This site posed a problem of mixed chemistry: large aromatic side chains, which generally favor being covered, lay among polar and charged groups, which need water or a hydrogen-bonding partner. The target was a DUF6922 domain-containing protein from the Microgenomates group, and the binder was a nanobody. Every structure and effect described here came from a computer prediction rather than a measurement.

Target sequence: MRSSQNKIPPFLQGVLWSTKIENLDPRDDKIYIINQVLSYGSLSMIKWLFQTYPKETICDVFLHHPIKDYFPSRFNLVKNYLLKLENRNLDPKSYVKNIPRNFR

Starting nanobody: QVQLQESGGGLVQAGGSLRLSCAASGHTSSLNSSGWFRQAPGKEREFVGAINLIDGSTSYADSVKDRFTISRDNAKNTVYLEMNNLKPEDTAVYYCAAQRFRRSRPVRYNFTTYWGQGTQVTVSS

Here is the predicted structure of the unmutated complex.
């Protein structure tokens, strides 16, 4: 039995809502887990994320496997404050859910 | 593109029941899951429950477990939230969501989430 790598805490079920957490594997499903927590997670869920995955892994998913589901303020928080990518040119169209009149 | 429309919200007394509907239109054939979320004034949006549209399995937040039930009508592309024994703390705008995703091996996902506009539920004491 592997240690805690196959246990996703129950408090994450709300952000990982597409399936029961017992059916998720932190290694095999890391792209889904990282993207959902970065885009929708509470601060405590984000803390868990950085305790569970190396920052390099989180950054790789953010840069190379983006989802288009962020609000602009959450995209700014993740890019510039959590991942420290303020000097990186990233196209918001790959990240931000497009409701143009309401997005700033 | 997928559009989601919630309906069935309103005012209800504590202890009462209400059923919300979420009708999906557009390119709905590849949706894999649907869920309900709620947001009370001054609070963050909170997960209520979800249904897997492939196998019908459901999950619920602890605060609504045993009081709320999610079901679906595939012919109408509609998901329902049946709310029983309502409490004032259930007062919120309720949003439905649907997700198109495919888990691929090894670790690639293609997924998109669609959100409805919300419907107000108010539970009076």
């Amino acid at each position: 039995m592997r240690s805690s790598q196959n246990k996703i805490p129950p408090f994450l079920q709300g952000v990982l809502w597409s399936t029961k957490i017992e059916n998720l594997d932190p290694r095999d499903d890391k792209i889904y887990i990282i993207n959902q927590v970065l885009s929708y997670g509470s601060l405590s869920m984000i803390k868990w994320l950085f305790q569970t995955y190396p920052k390099e892994t989180i950054c790789d998913v953010f840069l190379h496997h983006p989802i288009k589901d962020y609000f602009p303020s959450r995209f700014n928080l993740v890019k510039n404050y959590l991942l420290k990518l303020e000097n990186r040119n990233l196209d918001p169209k790959s990240y931000v859910k497009n409701i143009p009149r309401n997005f700033r | 593109q997928v559009q989601l429309q919630e309906s069935g919200g309103g005012l209800v007394q504590a202890g009462g029941s209400l059923r919300l509907s979420c009708a999906a239109s557009g390119h709905t054939s590849s949706l894999n899951s649907s869920g309900w979320f709620r947001q009370a004034p001054g609070k963050e949006r909170e997960f209520v429950g979800a249904i897997n549209l492939i196998d019908g399995s459901t999950s619920y937040a602890d605060s609504v477990k045993d009081r709320f039930t999610i079901s679906r009508d595939n012919a109408k592309n509609t998901v329902y939230l049946e709310m029983n024994n309502l409490k004032p703390e259930d007062t919120a705008v309720y949003y439905c969501a649907a997700q198109r995703f495919r888990r691929s091996r090894p670790v690639r996902y293609n997924f998109t989430t669609y959100w409805g506009q919300g419907t107000q539920v108010t539970v009076s004491s």

Residues are numbered sequentially along each chain, without an antibody numbering scheme. At the start, the binder's Phe37, Phe47, Ala50, Ala97, Gln99 and Thr113 gathered around the target's Trp17, while its third binding loop, CDR3, reached the target's Ile31, Tyr32 and Ile67. Each design was compared with the parent sequence, meaning the best one so far.

## Design 1: Positions 103, 107 and 109

CDR3 received glycine in place of Arg103 and serines in place of Val107 and Tyr109. The arginine had grazed the target's Thr19, Asn23 and Asp29, and the other two had rested on its Ile31.

Predicted binding was about the same, so the parent sequence stayed. In a shifted pose, the binder's Ser107 hydrogen-bonded to the target's Asp29 and its Arg105 formed a salt bridge there, perhaps offsetting the lost packing.

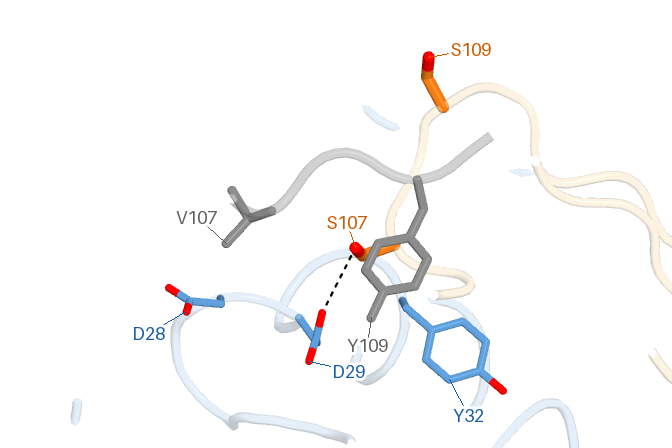
Serines in place of Val107 and Tyr109 near the target's Asp28, Asp29 and Tyr32, with the old binder overlaid on the new pose (old side chains gray, new orange, target blue). Each close-up shows one of several predicted models, with close polar atoms joined by dashes; a bond that most other predictions lack is treated as absent in the text.

## Design 2: Positions 34, 109 and 111

This design put alanine in place of Ser34, phenylalanine in place of Tyr109 and leucine in place of Phe111. On the target, the old residues had respectively brushed Trp17, touched Ile31, and covered Tyr32 and Ile67.

It was expected to be an equivalent binder and was set aside. Leu111 lost the target's Ile67 while Phe109 gained its Tyr32, possibly an even trade.

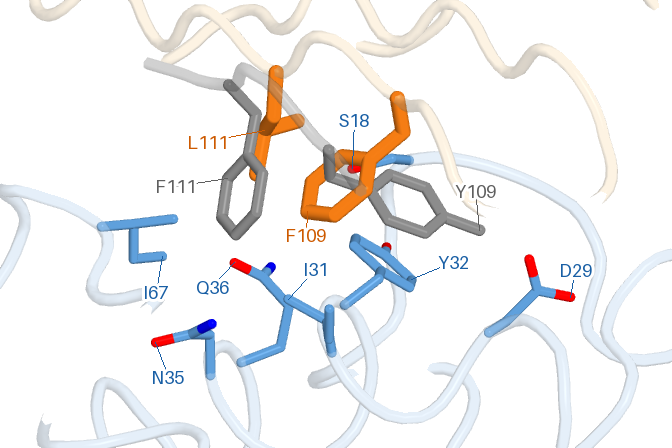
Phenylalanine in place of Tyr109 and leucine in place of Phe111, near the target's Ile31, Tyr32 and Ile67.

## Design 3: Position 107

The single mutation was asparagine in place of Val107, which had leaned on the target's Ile31.

Expected strength hardly moved, and valine stayed. Asn107 kept that contact and hydrogen-bonded to the target's backbone at Arg27, Asp28, Lys30 and Ile31. Such bonds replace bonds to water, which may explain the lack of gain.

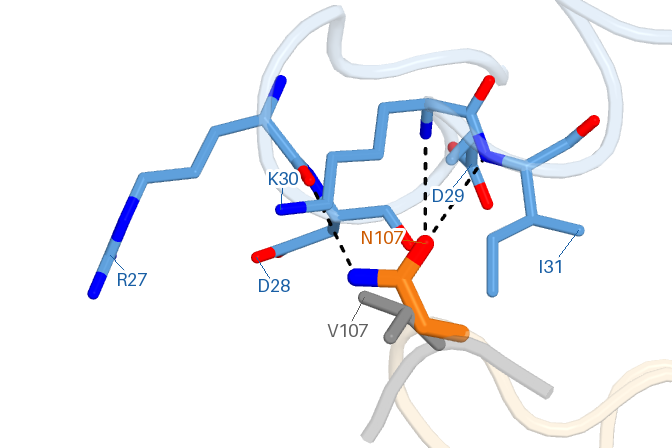
Asparagine in place of Val107, beside target residues Arg27 through Ile31.

## Design 4: Positions 50 and 113

Serine in place of Ala50 came with aspartate in place of Thr113. Both original residues had flanked the target's Trp17.

The result was expected to be a weaker binder and was dropped. No reliable pose emerged. Added polarity, especially a charge, may suit the tryptophan's surroundings poorly, but neither mutation was tested alone.

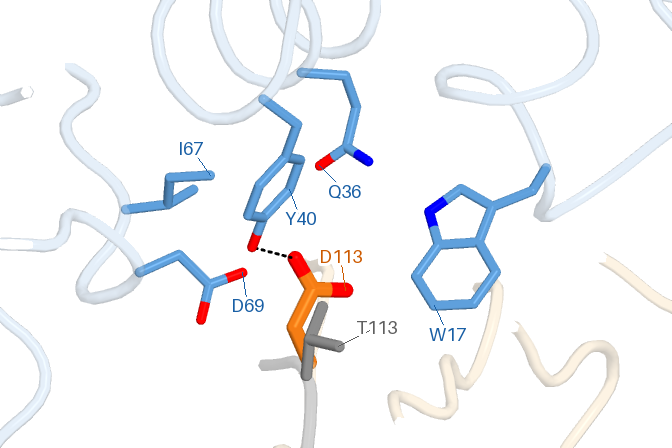
Aspartate in place of Thr113, with the target's Trp17, Gln36 and Tyr40.

## Design 5: Positions 34 and 109

Here asparagine stood in place of Ser34, at the fringe of the target's Trp17, and phenylalanine in place of Tyr109, which had contacted its Ile31.

The predicted strength matched that of the parent sequence, which was retained. Both contacts persisted, suggesting that the tyrosine's hydroxyl contributed little.

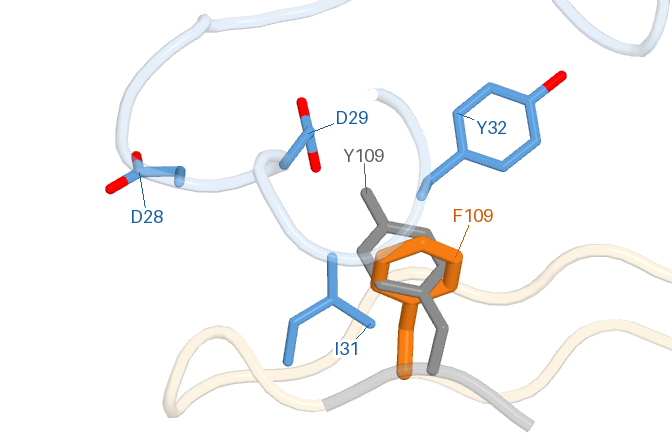
Phenylalanine in place of Tyr109, near the target's Ile31 and Tyr32.

## Design 6: Position 111

Leucine in place of Phe111 was now tried alone, removing a ring that had lain against the target's Tyr32 and Ile67.

This was expected to be neither a stronger nor a weaker binder, and phenylalanine stayed. Leu111 only skimmed the target's Ser18 and Gln36, but the pose moved and the binder's Pro106 met the target's Asp28, perhaps compensating.

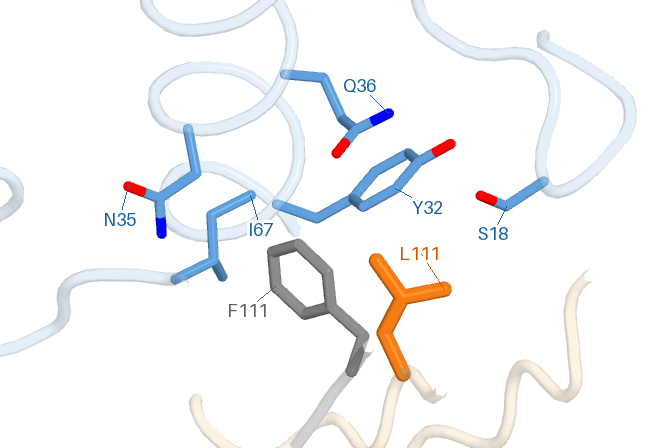
Leucine in place of Phe111, with the target's Ser18, Tyr32, Gln36 and Ile67.

## Design 7: Positions 33, 58 and 99

Glycines went in place of Ser33 and Gln99, and lysine in place of Thr58. The serine had touched the target's Ser18, the glutamine had hydrogen-bonded to Ser18 and contacted Trp17, and the threonine had no lasting partner.

No real change in binding was predicted, and the parent sequence stood. The glycines scarcely reached the target and Lys58 stayed clear, so the contacts did not explain this tolerance.

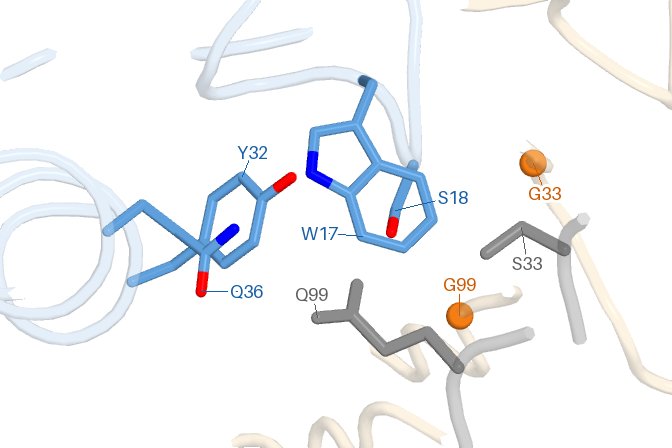
Glycines in place of Ser33 and Gln99, near the target's Trp17 and Ser18.

## Design 8: Positions 35 and 103

Glutamate in place of Gly35 was paired with leucine in place of Arg103. The glycine had lain just within reach of the target's Trp17, and the arginine had skirted its Thr19, Asn23 and Asp29.

A far weaker binder was expected, and the design was discarded without a dependable pose. Since design 1 had tolerated losing Arg103, a bulky charge beside the tryptophan was the likelier cause.

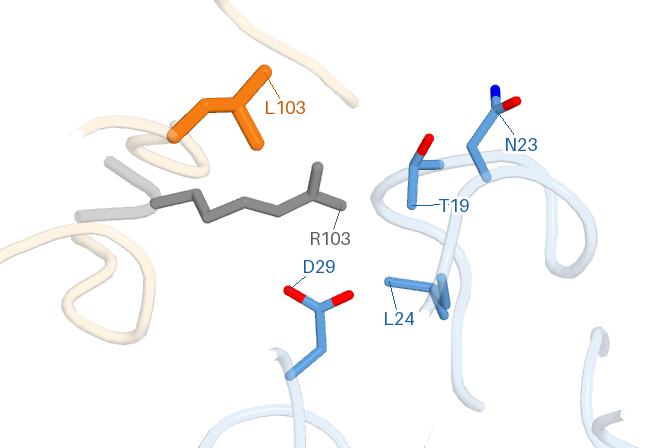
Leucine in place of Arg103, with the target's Thr19, Asn23 and Asp29.

## Design 9: Position 103

Lysine in place of Arg103 preserved the charge of a residue loosely touching the target's Thr19, Asn23 and Asp29.

Predicted affinity stayed level, and arginine remained. Lys103 found no consistent partner, suggesting a peripheral position.

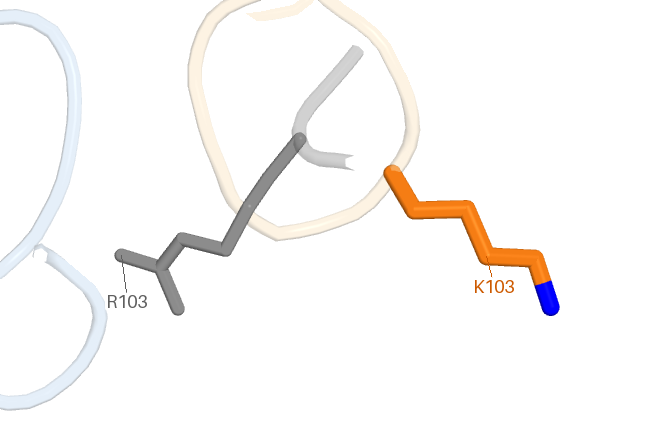
Lysine in place of Arg103, with the old binder overlaid on the new pose and no target residue near enough to draw.

## Design 10: Positions 34, 35 and 99

Methionines in place of Ser34 and Gly35 accompanied valine in place of Gln99. The first two positions had bordered the target's Trp17, while the glutamine had engaged both Trp17 and Ser18.

This was expected to be a far weaker binder and was rejected. Its pose was uncertain. As in design 8, a side chain at position 35 may have crowded the tryptophan, although the other mutations could have contributed.

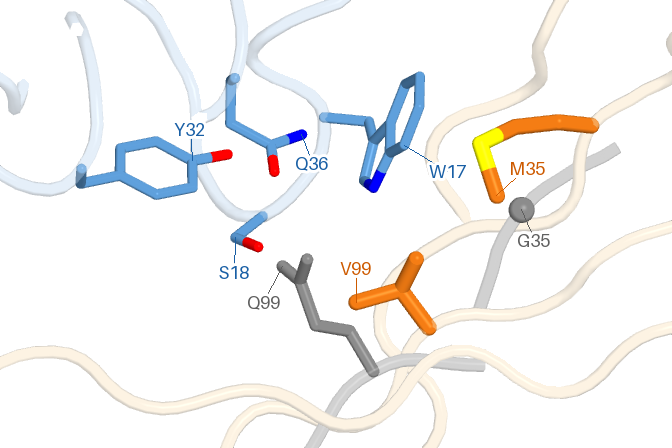
Methionine in place of Gly35 and valine in place of Gln99, near the target's Trp17 and Ser18.

## Design 11: Positions 59 and 111

The mutations were asparagine in place of Ser59, which had grazed the target's Gln13, and tyrosine in place of Phe111, which had covered its Tyr32 and Ile67.

Expected to be a stronger binder, this became the parent sequence. Asn59 settled against the target's Gln13. Tyr111 kept the old contacts, added the target's Asn35 and Gln36, and hydrogen-bonded to Gln36. A hydroxyl-bearing ring plausibly suited this partly polar patch, though either mutation may have helped.

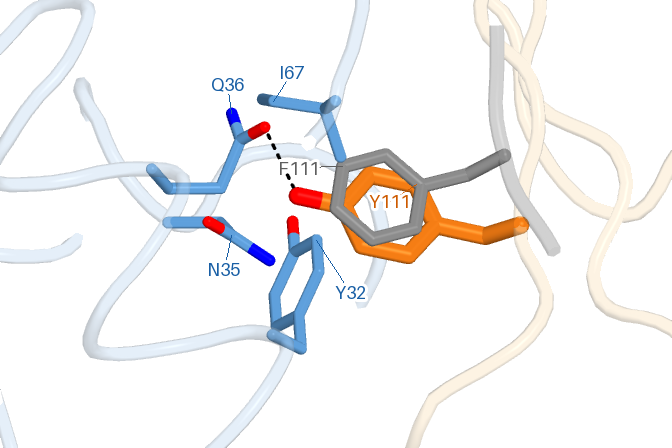
Tyrosine in place of Phe111, among the target's Tyr32, Asn35, Gln36 and Ile67.

## Design 12: Position 50

Tryptophan in place of Ala50 enlarged a residue lying against the target's Trp17.

The prediction was for a weaker binder, so alanine stayed. Trp50 touched the target's Gln13 and Trp17, but the pose shifted and the binder's Ala97 lost its contact with Trp17. The extra bulk probably disturbed the fit.

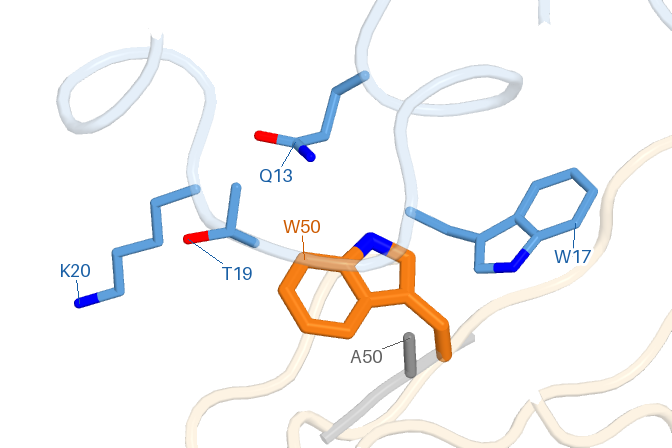
Tryptophan in place of Ala50, near the target's Gln13 and Trp17.

## Design 13: Positions 59 and 111

Glutamate went in place of Asn59, a neighbor of the target's Gln13, and valine in place of Tyr111, which had spanned its Tyr32, Asn35, Gln36 and Ile67.

This pair was expected to give a weaker binder and was not kept. Glu59 still met Gln13, but Val111 reached only the target's Tyr32. The shifted pose brought salt bridges to the target's Lys20 and Arg74, apparently insufficient compensation.

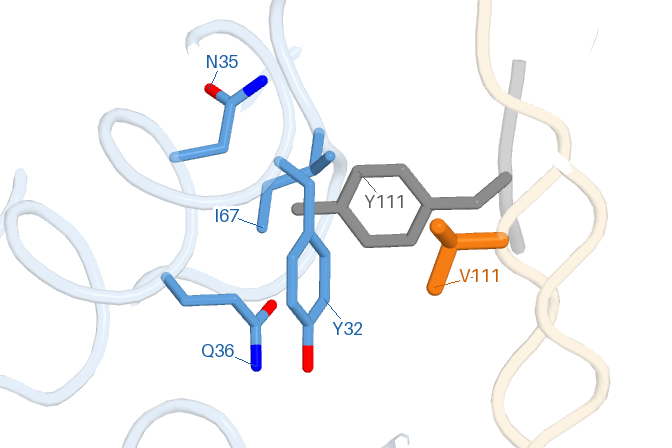
Valine in place of Tyr111, with the target's Tyr32, Asn35, Gln36 and Ile67.

## Design 14: Positions 108 and 111

Asparagine in place of Arg108, which had brushed the target's Ile31, came with methionine in place of Tyr111, the hydrogen-bond partner of its Gln36.

Again a weaker binder was expected, and the parent sequence stayed. Asn108 made no stable contact. Met111 retained much of the packing but lost the target's Asn35 and the hydrogen bond, suggesting that hydrophobic contact alone fell short.

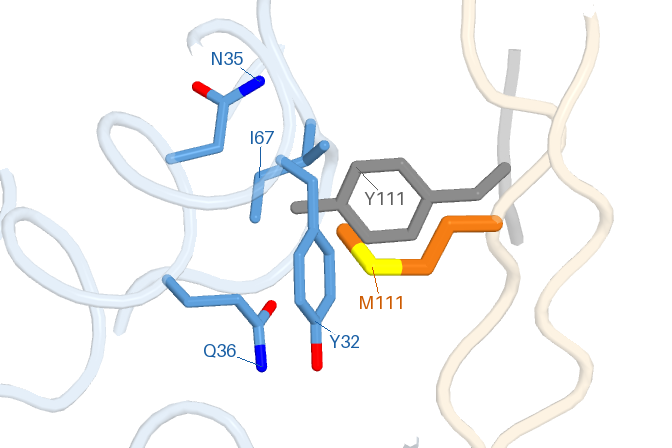
Methionine in place of Tyr111, among the target's Tyr32, Asn35, Gln36 and Ile67.

## Design 15: Positions 33, 108 and 111

This design carried aspartate in place of Ser33, lysine in place of Arg108 and proline in place of Tyr111. Those residues had respectively touched the target's Ser18, grazed its Ile31 and covered the patch around its Gln36.

It was expected to be a weaker binder and was abandoned. In an altered pose, Asp33 met the target's Trp17 and Ser18, Lys108 had no regular partner, and Pro111 kept only the target's Tyr32. Lost packing or charge beside the tryptophan could have been responsible.

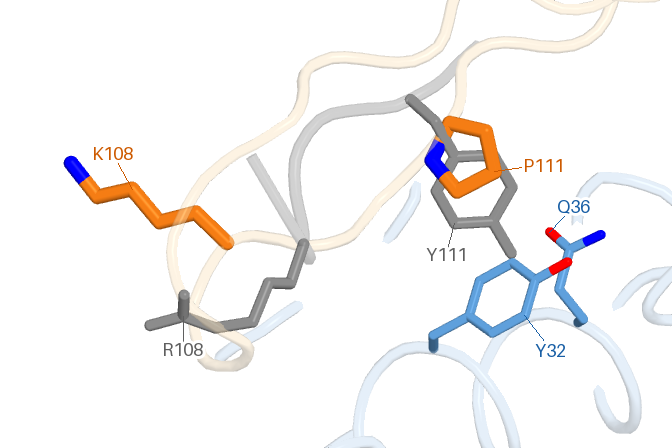
Lysine in place of Arg108 and proline in place of Tyr111, with the target's Tyr32 and Gln36 and the old binder overlaid on the new pose.

## Design 16: Position 32

The binder's first loop, CDR1, took tyrosine in place of Asn32, which had made no sustained target contact.

A stronger binder was expected, making this the parent sequence. The new ring lay on the target's Ser18 and Thr19, and the binder's Gln99 gained a hydrogen bond to the target's own Tyr32. The longer side chain probably extended the interface at its rim.

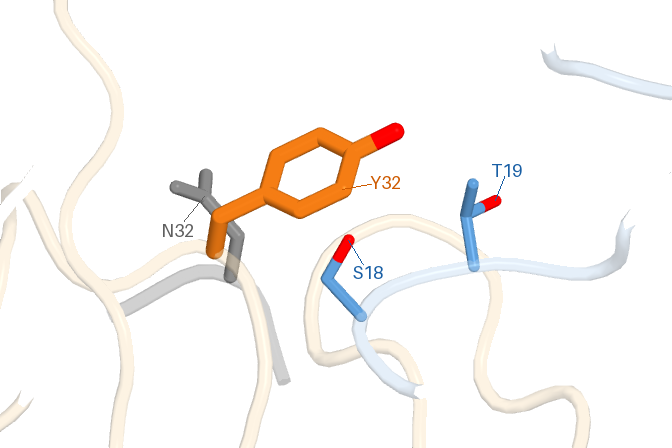
Tyrosine in place of the binder's Asn32, beside the target's Ser18 and Thr19.

## Design 17: Position 33

Threonine in place of Ser33 added a methyl group to a residue touching the target's Ser18.

The change was expected to yield a weaker binder, so serine remained. Thr33 contacted the target's Trp17 as well as Ser18, but hydrogen bonds vanished from the binder's Asn52 to the target's Thr19 and from its Gln99 to the target's Tyr32. The branch may have displaced these neighbors.

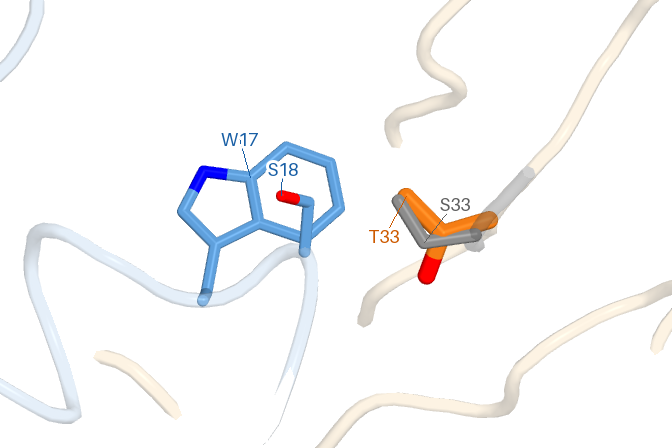
Threonine in place of Ser33, near the target's Trp17 and Ser18.

## Design 18: Positions 34, 105 and 108

Threonines went in place of Ser34 and Arg108, and lysine in place of Arg105. Ser34 had skimmed the target's Trp17, Arg108 had skimmed its Asp28 and Ile31, and Arg105 had lacked a steady partner.

The combination was expected to be a stronger binder and became the parent sequence. The new residues touched little, but the binder's Ser33 and Gln99 gained hydrogen bonds to the target's Ser18, and its Asn59 gained one to the Trp17 backbone. The benefit seemed indirect and could not be assigned to one mutation.

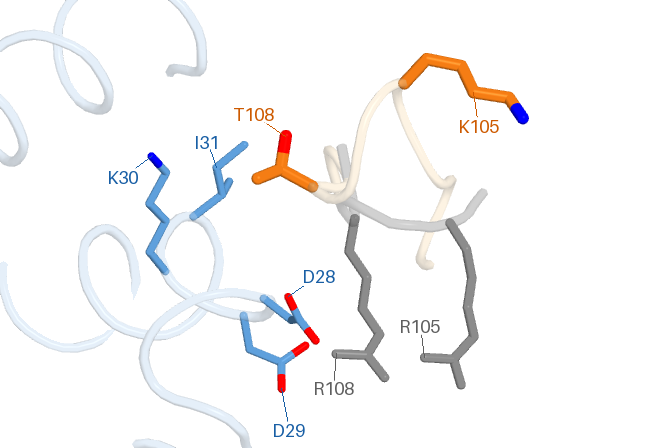
Lysine in place of Arg105 and threonine in place of Arg108, near target residues Asp28 through Ile31.

## Design 19: Positions 58 and 111

Serine in place of Thr58, which by now grazed the target's Lys20, joined tryptophan in place of Tyr111, which had contacted its Tyr32, Asn35, Gln36 and Ile67.

A far weaker binder was expected, and the parent sequence was retained. Trp111 still hydrogen-bonded to the target's Gln36 and also reached its Ile31, while Ser58 lost contact and the binder's Asn59 lost its bond to the Trp17 backbone. The larger ring may have strained the fit, but the contacts hardly explained so large a drop.

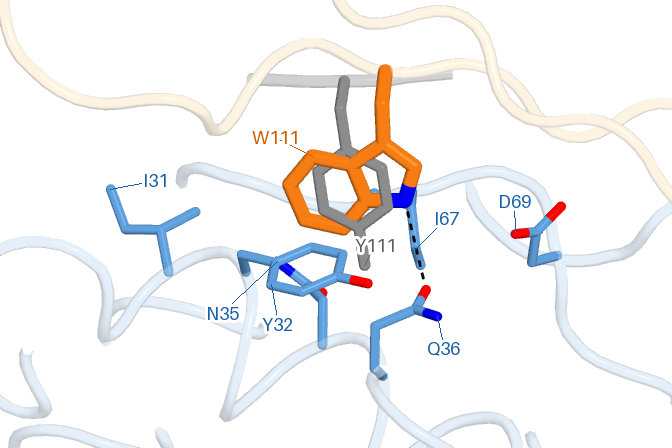
Tryptophan in place of Tyr111, among the target's Ile31, Tyr32, Asn35, Gln36 and Ile67.

## What the predictions favored

Design 18 was the best overall, combining its mutations with those of designs 11 and 16. It had a confidently modelled interface and was expected to be a far stronger binder than the starting nanobody.

Final sequence: QVQLQESGGGLVQAGGSLRLSCAASGHTSSLYSTGWFRQAPGKEREFVGAINLIDGSTNYADSVKDRFTISRDNAKNTVYLEMNNLKPEDTAVYYCAAQRFRRSKPVTYNYTTYWGQGTQVTVSS

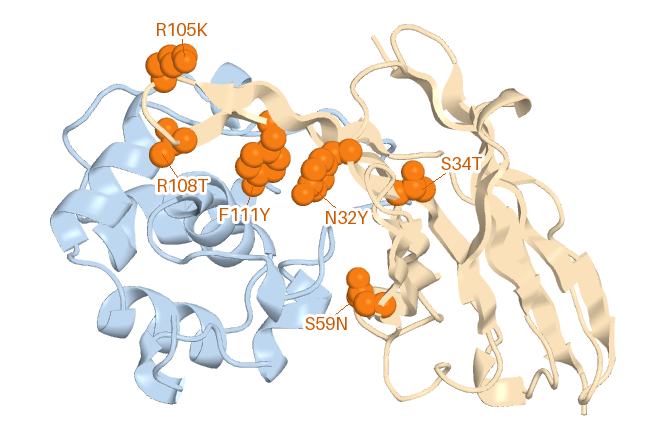
The final complex, with the target pale blue, the binder pale orange and the side chains that differ from the start as orange spheres.

The predictions favored a close, uncharged enclosure for the target's Trp17, built from the binder's Phe37, Phe47, Ala50 and Ala97, with glycine left at position 35. Around it, they favored hydrogen bonds from the binder's Ser33, Asn52, Asn59 and Gln99 to the target's Trp17–Thr19 loop, with the binder's Tyr32 covering the rim. At position 111 they preferred tyrosine, which offered both a ring for the target's Tyr32 and Ile67 and a hydrogen bond for its Gln36.

Mutations at binder positions 103, 107 and 109 made little predicted difference. The choices to avoid were bulk at position 50 and branching at position 33 and, less certainly because other mutations accompanied them, a side chain at position 35, added charge beside the target's Trp17, and any replacement of the binder's Tyr111.